# Swaps in a minibinder against Planococcus citri Vhl

The binder covers a stretch of β-strands on the protein Vhl from Planococcus citri, along with neighbouring loops and the edge of a helix. This surface mixes hydrophobic side chains with positively charged lysines and arginines, and the 64-residue minibinder lays two helices across it. All structures and outcomes here are computed, with each effect coming from a comparison of predicted interfaces and none from measurement.

Target sequence: MSIFKSVSSIQAMKLRSQTSEPISIRFFNLSVVSADLLWIDYEGNFKPYLSLKPKQFVDVNTFSGHYWIIREKNTDKTLLLNNQEYFCADEQKLKDYRMGMRKNSSKPSRYCVAISKPIPELKTIVINYLSNYMRNCDNVKHLEIPKTLKKEIIDKIHHDNRSIHDCLEDKDRCLKVLNPEVPNS

Starting binder: MLSLEEYLEEQLKVLEEIMRELKKEFEESDDDDGDDYAYIFRQAQYNYNQLKKLLERVRREKRQ

A model of the two together, with the target as the first chain:
Amino acid sequence: MSIFKSVSSIQAMKLRSQTSEPISIRFFNLSVVSADLLWIDYEGNFKPYLSLKPKQFVDVNTFSGHYWIIREKNTDKTLLLNNQEYFCADEQKLKDYRMGMRKNSSKPSRYCVAISKPIPELKTIVINYLSNYMRNCDNVKHLEIPKTLKKEIIDKIHHDNRSIHDCLEDKDRCLKVLNPEVPNS
Amino acid sequence: MLSLEEYLEEQLKVLEEIMRELKKEFEESDDDDGDDYAYIFRQAQYNYNQLKKLLERVRREKRQ
């Protein structure tokens, strides 16, 4: 299975937002990368909403029944919202969240959503490491590894070669995010 | 380019900083925001534990 099919999988679900009760969501970026938050509109189109640097959070006033997704900035790789590829709040989830609170609340309901990077399986890490090291599919053929893993490495090399020239600036930035200034001030 | 081990170590370091900051906010808050920080802390802790298990496996396989 290729890690590059995540976006296609979400699009195949044909998610569409439907407006119900007003809610407030706090999105908190727990990953090491900048994240693009997107709203799936009433027709199923992905609408860019805002970006979050590591350690940033934002409060968004929205509605239950609305679908949200999150992508790594510049690479469009899948990120997770509360460990799922998409997030849609409903009244039962909000009630469950509030039951987890330790005190009687007199404040408006807020639902917290953590943004995280998928925990890579060892297989995926090996694929990414070898694909970056090899650069050439012929070198992969000589590895003593299962054929399915060879195919996944070759597929990633082809994918990365297509995009390498488009993303030359990002190699050194993915580990440190300078966030002194929040843009909308 | 960082090695796989170095990459995982940097991710764990960021999560430790986030958890430390969230714990401070939870302890200093007397309202509903404190509960929100505690909730997010548990999410960060889950991710940290999973990555730490992965790092330990990577180190073990690197030795043989």
């Amino acid at each position: 299975m290729s890690i590059f099919k995540s976006v296609s999988s979400i699009q195949a679900m044909k998610l569409r937002s439907q407006t119900s009760e007003p809610i407030s969501i706090r999105f908190f970026n727990l990953s090491v990368v900048s994240a693009d938050l997107l709203w799936i509109d009433y027709e199923g189109n992905f609408k860019p909403y805002l970006s979050l640097k590591p350690k940033q959070f934002v409060d968004v006033n929205t509605f239950s029944g609305h679908y949200w997704i999150i992508r790594e900035k510049n690479t469009d790789k899948t990120l997770l919202l509360n460990n799922q590829e998409y997030f849609c709040a409903d009244e039962q989830k909000l009630k469950d969240y509030r039951m987890g609170m330790r005190k009687n609340s007199s404040k408006p309901s807020r639902y917290c959503v953590a943004i995280s990077k998928p925990i890579p399986e060892l297989k995926t890490i090996v694929i990414n490491y070898l694909s970056n090291y090899m650069r050439n599919c012929d070198n992969v053929k000589h590895l003593e590894i299962p054929k399915t893993l060879k195919k996944e490495i070759i597929d990633k090399i082809h994918h990365d070669n297509r995009s390498i020239h488009d993303c030359l600036e990002d190699k050194d930035r993915c580990l440190k995010v300078l966030n002194p200034e929040v843009p909308n001030s | 380019m960082l090695s796989l081990e170095e990459y995982l170590e940097e991710q764990l370091k960021v999560l430790e900083e986030i958890m430390r900051e969230l714990k401070k906010e939870f302890e200093e808050s007397d309202d509903d925001d404190g509960d929100d920080y505690a909730y997010i802390f548990r999410q960060a802790q889950y991710n940290y534990n999973q990555l730490k298990k992965l790092l330990e496996r990577v180190r073990r396989e690197k030795r043989q």

A script chooses the swaps, all of which are in the binder. Each mutant is built on and compared with the parent, meaning the best design so far.

## E25L

E25L against the parent, here the starting design: a large advantage to the mutant in predicted binding. Position 25, in the binder's first helix, makes no steady target contact as either glutamate or leucine, and the binder's Asp31 loses its salt bridge to the target's Lys107. The contacts do not explain the gain, though leucine may help the binder hold its own shape. This mutant becomes the parent.

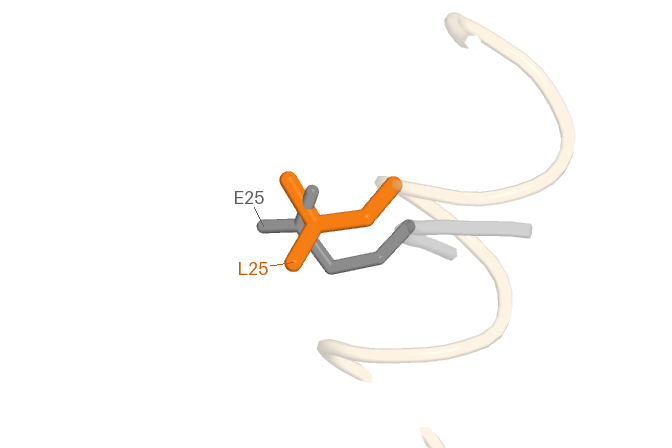
E25L, with no target residue near enough to draw; close-ups show the old side chain in gray, the new in orange and target residues in blue. Here and below, any dashes link polar atoms that lie close in one sampled model; some don't hold up in repeat predictions, and the text doesn't count them.

## Y7Q/I40Y

With Y7Q/I40Y introduced, predicted affinity falls sharply. In the parent, Tyr7 of the first helix rests on the target's Val32 and Lys117, while Ile40 of the second sits against the target's Phe28, Cys112 and Ala114. The mutant cannot be placed reliably. Glutamine gives up a ring and tyrosine may crowd the strands, so either swap could be responsible. Neither is kept.

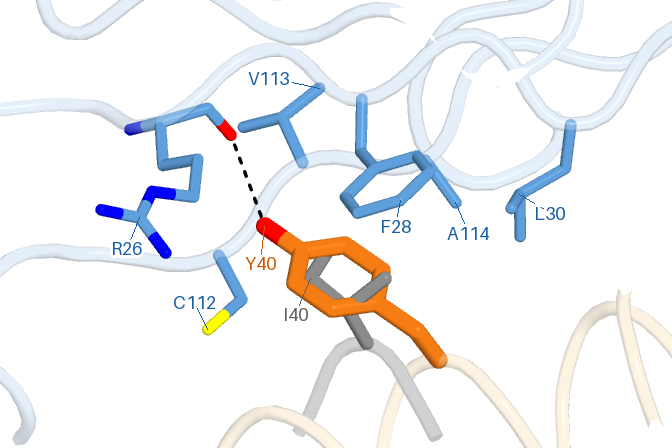
I40Y among the target's Arg26, Phe28, Leu30, Cys112, Val113 and Ala114.

## L15Y/Y39D

Were the binder to take on L15Y/Y39D, the expected result would be a large loss of binding. The parent's Leu15 grazes the target's Leu30, and its Tyr39 lies against the target's Cys112. No dependable arrangement emerges for the mutant. Extra bulk at 15, or a charge replacing the ring at 39, could disturb these largely nonpolar contacts. The parent stays.

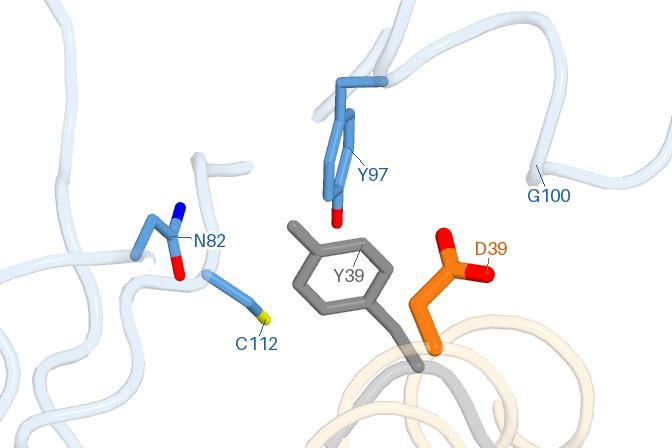
Y39D, laid onto the earlier design's pose, with the target's Asn82, Tyr97, Gly100 and Cys112.

## R57F

R57F on the binder sends predicted binding far below the parent's. Arg57, late in the second helix, only brushes the target's Leu122, and the mutant's position on the target is uncertain. So light a contact does not account for the loss; a charged, flexible side chain may simply suit this edge better than a ring. Arg57 is retained.

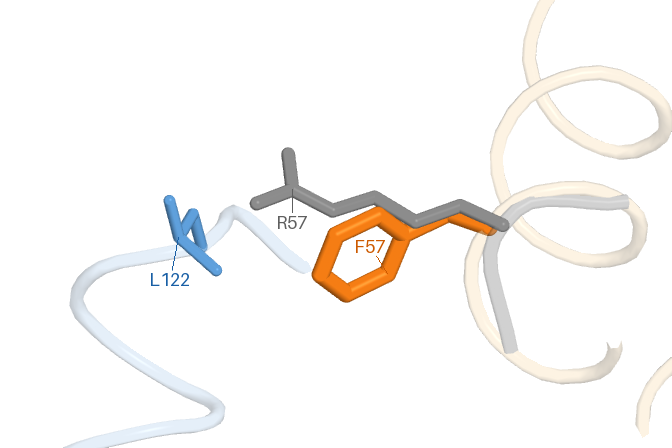
R57F, laid onto the earlier design's pose, beside the target's Leu122.

## Q50W

The Q50W swap greatly reduces predicted affinity. The binder's Gln50 leans from the second helix onto Ile119 in a target loop, whereas the mutant has no well-defined docking. Tryptophan might seem a natural partner for isoleucine, but its rigid double ring probably needs more room than this spot offers. The swap is dropped.

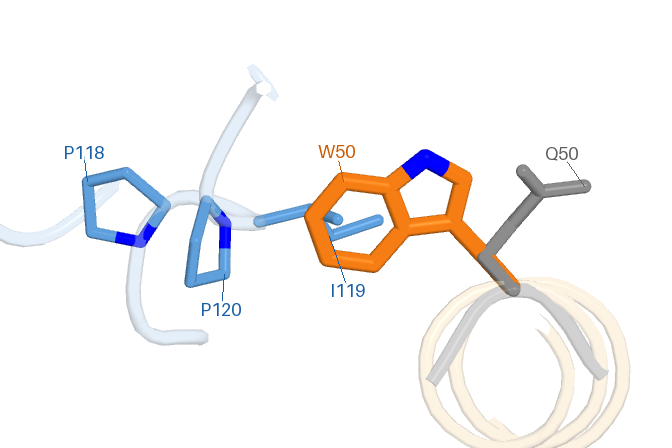
Q50W, laid onto the earlier design's pose, with the target's Pro118, Ile119 and Pro120.

## I18M/I40M

I18M/I40M is predicted to make the binder hold the target far less well. The parent's Ile18 meets the target's Leu30 and Lys55, and its Ile40 covers Phe28, Cys112 and Ala114 on the target's strands. The mutant finds no convincing fit. Methionine is also hydrophobic but is unbranched and more flexible, which suggests that shape matters at one or both positions. Both isoleucines stay.

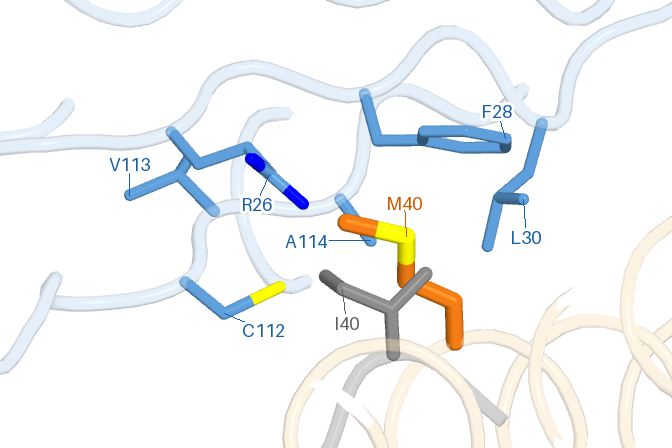
I40M with the target's Arg26, Phe28, Leu30, Cys112, Val113 and Ala114.

## E10A

E10A against the parent: advantage to the mutant in modelled binding. Position 10 of the first helix barely reaches the target's Val32 before or after the swap, but the binder's Leu15 now settles against the target's Leu30. Alanine favors helices and removes a charge beside a nonpolar residue, which may let this helix seat better. E10A is carried forward.

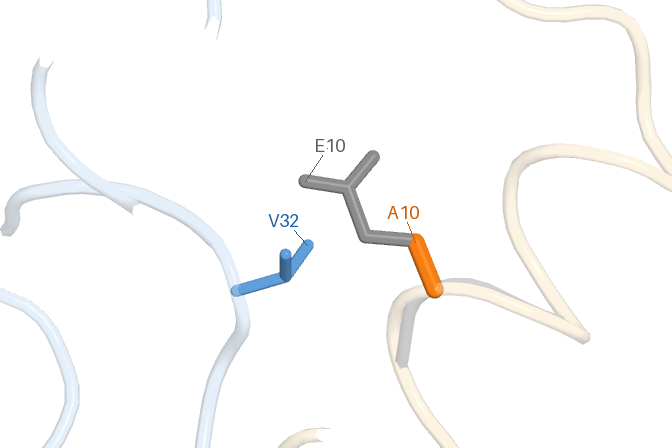
E10A near the target's Val32, with the old binder laid onto the new pose.

## K13R/L15D

With K13R/L15D in place, computed affinity drops steeply. The parent's Lys13 has no lasting contact with the target, while its Leu15 lies on the target's Leu30. The mutant's placement is unreliable. Aspartate puts a charge into a hydrophobic contact and is poor at forming helices, making it the likelier culprit, although neither swap is tested alone. Both are discarded.

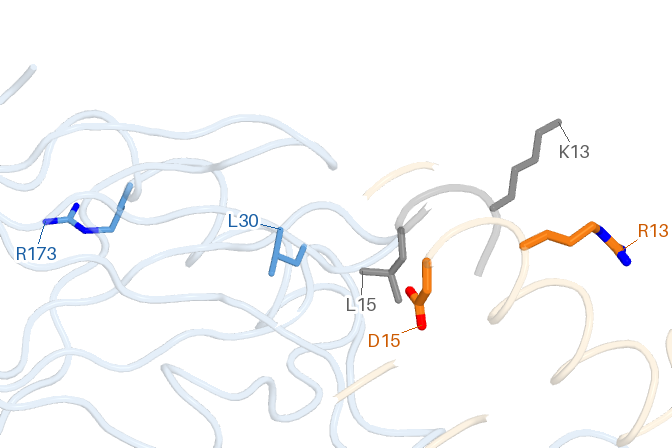
L15D and K13R with the target's Leu30 and Arg173.

## E21I/R42H

Adopting E21I/R42H would bring a large predicted loss of binding. The parent's Glu21, in the first helix, just reaches the target's Arg173, and its Arg42, in the second, skims the target's Met99 and Gly100. The mutant has no trustworthy bound structure. These faint contacts explain little, though losing an acid near the target's basic side chains may contribute. The parent is unchanged.

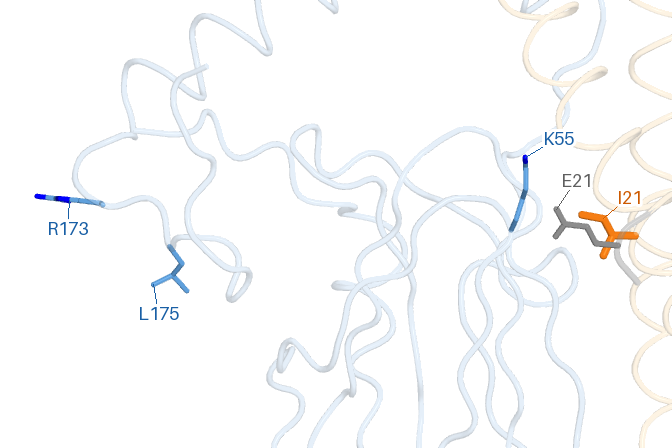
E21I with the target's Lys55, Arg173 and Leu175.

## E21Q

E21Q on the binder leaves predicted binding well below that of the parent. Glutamine is about the size of glutamate but neutral, and with it the complex no longer has a clear arrangement. The binder's Glu21 hardly touches the target's Arg173, so the inference is that its negative charge matters, perhaps through longer-range attraction to Arg173 and the target's nearby Lys55. The swap is not kept.

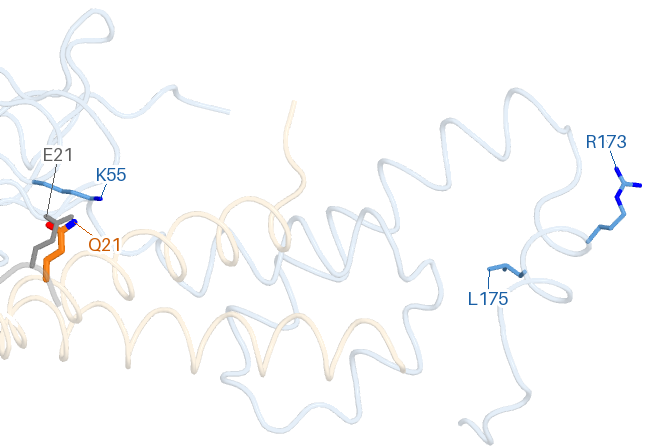
E21Q with the target's Lys55, Arg173 and Leu175.

## Q11M

The Q11M swap strongly reduces expected affinity. The binder's Gln11 hydrogen-bonds to the target's backbone at Leu30 and Val32 and nestles against Ser31 and Val32 in the same loop. Methionine has similar reach but no amide to make those bonds, which probably explains why the mutant cannot be docked with confidence. Gln11 remains.

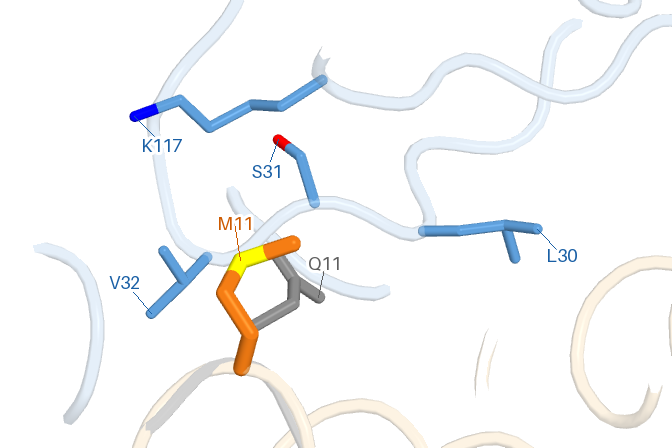
Q11M, laid onto the earlier design's pose, with the target's Leu30, Ser31, Val32 and Lys117.

## E21D/D36F

E21D/D36F makes the binder a better predicted partner for the target. The binder's Asp21 keeps the negative charge and forms a salt bridge with the target's Lys55. At position 36, early in the second helix, aspartate bridges to the target's Lys107 and Arg110 and touches Cys112; phenylalanine instead lies against Arg26, Phe28, Phe57 and Cys112, a patch well suited to an aromatic ring.

The binder shifts as well. Its Ile18 gains the target's Phe28, its Ile40 leaves the target's Cys112, and its Asp33 switches salt-bridge partner from Arg110 to Arg26. The gain cannot be assigned to either swap alone, and both enter the parent.

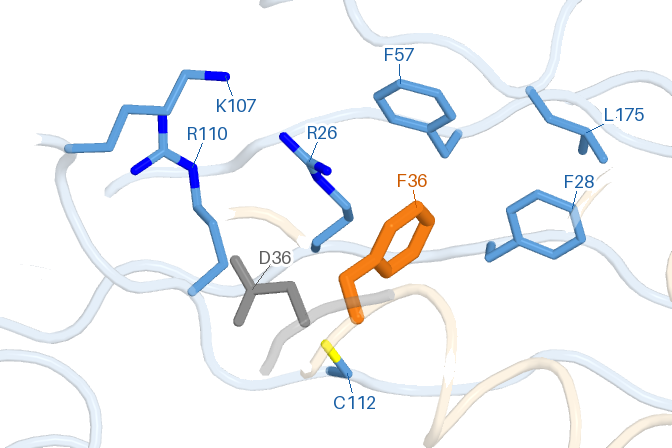
D36F with the target's Arg26, Phe28, Phe57, Lys107, Arg110, Cys112 and Leu175.

## M1G/E61L

M1G/E61L against the parent is roughly a tie in predicted binding. At the binder's N-terminus, glycine loses methionine's glancing contacts with the target's His159 and Arg162. Near the other end, Leu61 grazes the target's Val126, where glutamate has no steady partner. The binder moves, but these marginal contacts seem to count for little. The parent stands.

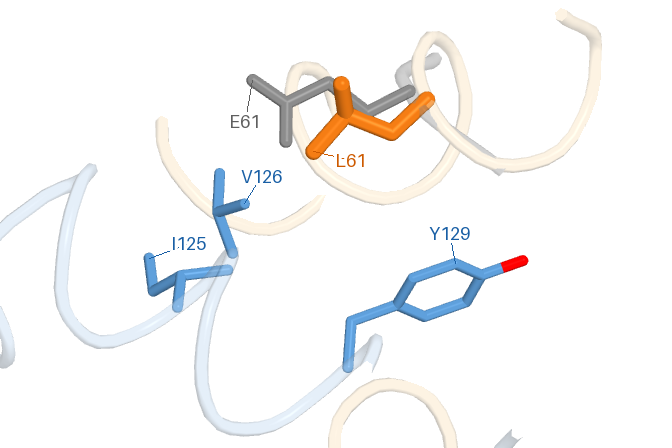
E61L with the target's Ile125, Val126 and Tyr129.

## Q64L

With Q64L introduced, predicted affinity holds about steady. The binder's last residue makes no consistent target contact as glutamine or leucine, so the added hydrophobic surface apparently has nothing to bury itself against. The swap is left out.

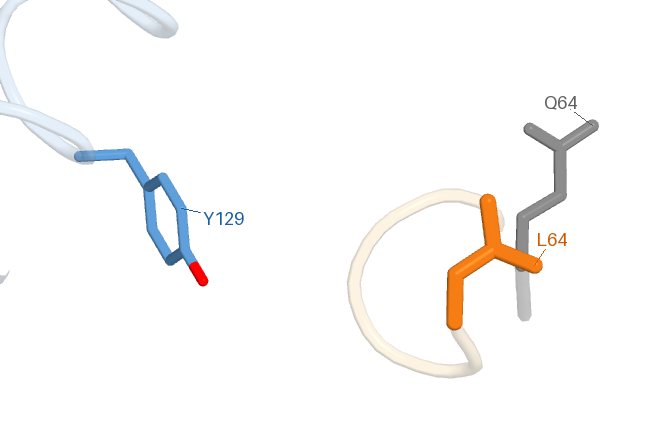
Q64L with the target's Tyr129.

## Y7F

Were the binder to take on Y7F, modelled binding would suffer a large loss. The binder's Tyr7 rests on the target's Val32 and Lys117, but Phe7 holds neither contact and the binder shifts. Only a hydroxyl is removed. Since Tyr7 hydrogen-bonds to Lys117 in the starting design, that polar tip may help position the ring, although the parent shows only packing here. Tyrosine stays.

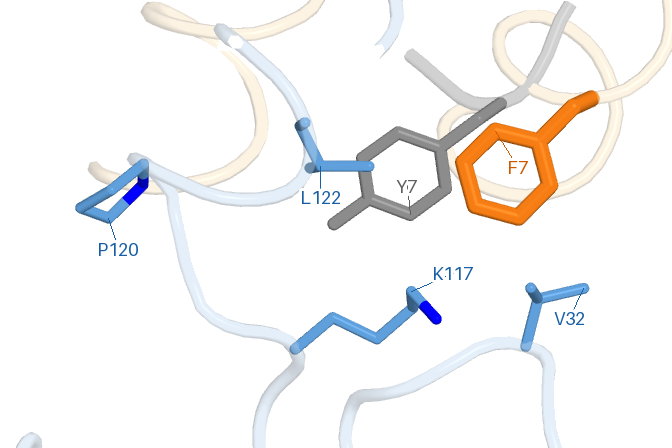
Y7F with the target's Val32, Lys117, Pro120 and Leu122.

## V14L/Y46W

V14L/Y46W on the binder raises predicted binding above the parent's. In the first helix, Leu14 keeps valine's contacts with the target's Val32 and Lys55 and adds Ser31. In the second, Trp46 reaches the target's Ile119, whereas the parent's Tyr46 has no steady contact. The binder repositions, and its Glu17 now packs against the target's Lys55. Both larger side chains plausibly fill spare room, though their shares cannot be separated. Both are kept.

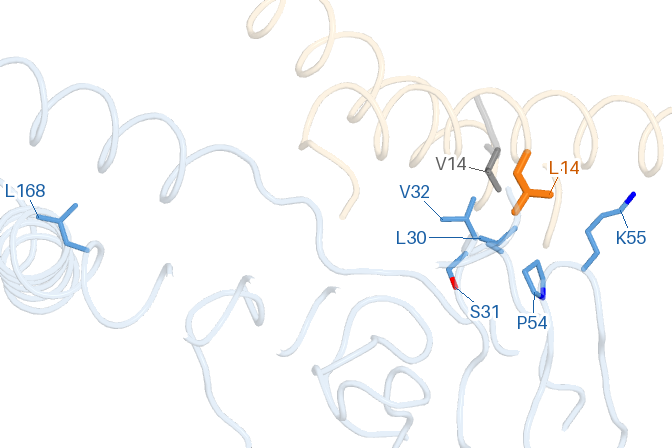
V14L with the target's Leu30, Ser31, Val32, Pro54, Lys55 and Leu168.

## The best design

The best design overall carries E10A/V14L/E21D/E25L/D36F/Y46W. It is predicted to bind far better than the starting design, and its interface is modelled with confidence.

Final binder: MLSLEEYLEAQLKLLEEIMRDLKKLFEESDDDDGDFYAYIFRQAQWNYNQLKKLLERVRREKRQ

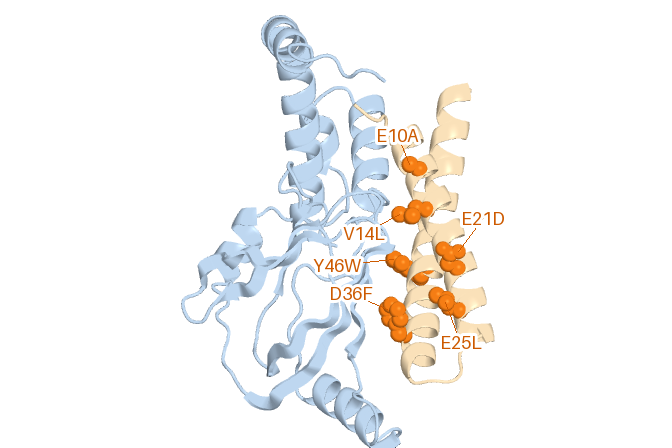
The whole final complex, with the target pale blue, the binder pale orange and side chains that differ from the start as orange spheres.

## What this target wants from a binder

Along the binder's first helix, the predictions favor tyrosine at 7 against the target's Val32 and Lys117, and glutamine at 11 to hydrogen-bond with the target's backbone. Branched hydrophobic residues at 14, 15 and 18 cover the target's Leu30–Val32 loop and Phe28, while acids at 17 and 21 pair with its Lys55. Alanine at 10 and leucine at 25 are also favored, apparently for indirect reasons.

Along the second helix, the favored design sets Phe36, Tyr39 and Ile40 on the target's strands, with Asp33 bridging to the target's Arg26. The binder's Trp46, Gln50 and Leu51 gather around the target's Ile119, and its Leu54 meets the target's Pro120 and Ile125. Of these, Phe36 and Trp46 are each tested only alongside another swap.

The predictions argue against removing the hydroxyl at 7, the amide at 11 or the charge at 21, and against tryptophan at 50 or phenylalanine at 57. Paired swaps give less certain warnings about tyrosine or aspartate at 15, methionine at 18, aspartate at 39, and tyrosine or methionine at 40. The swaps tried at the binder's two ends offer no predicted gain.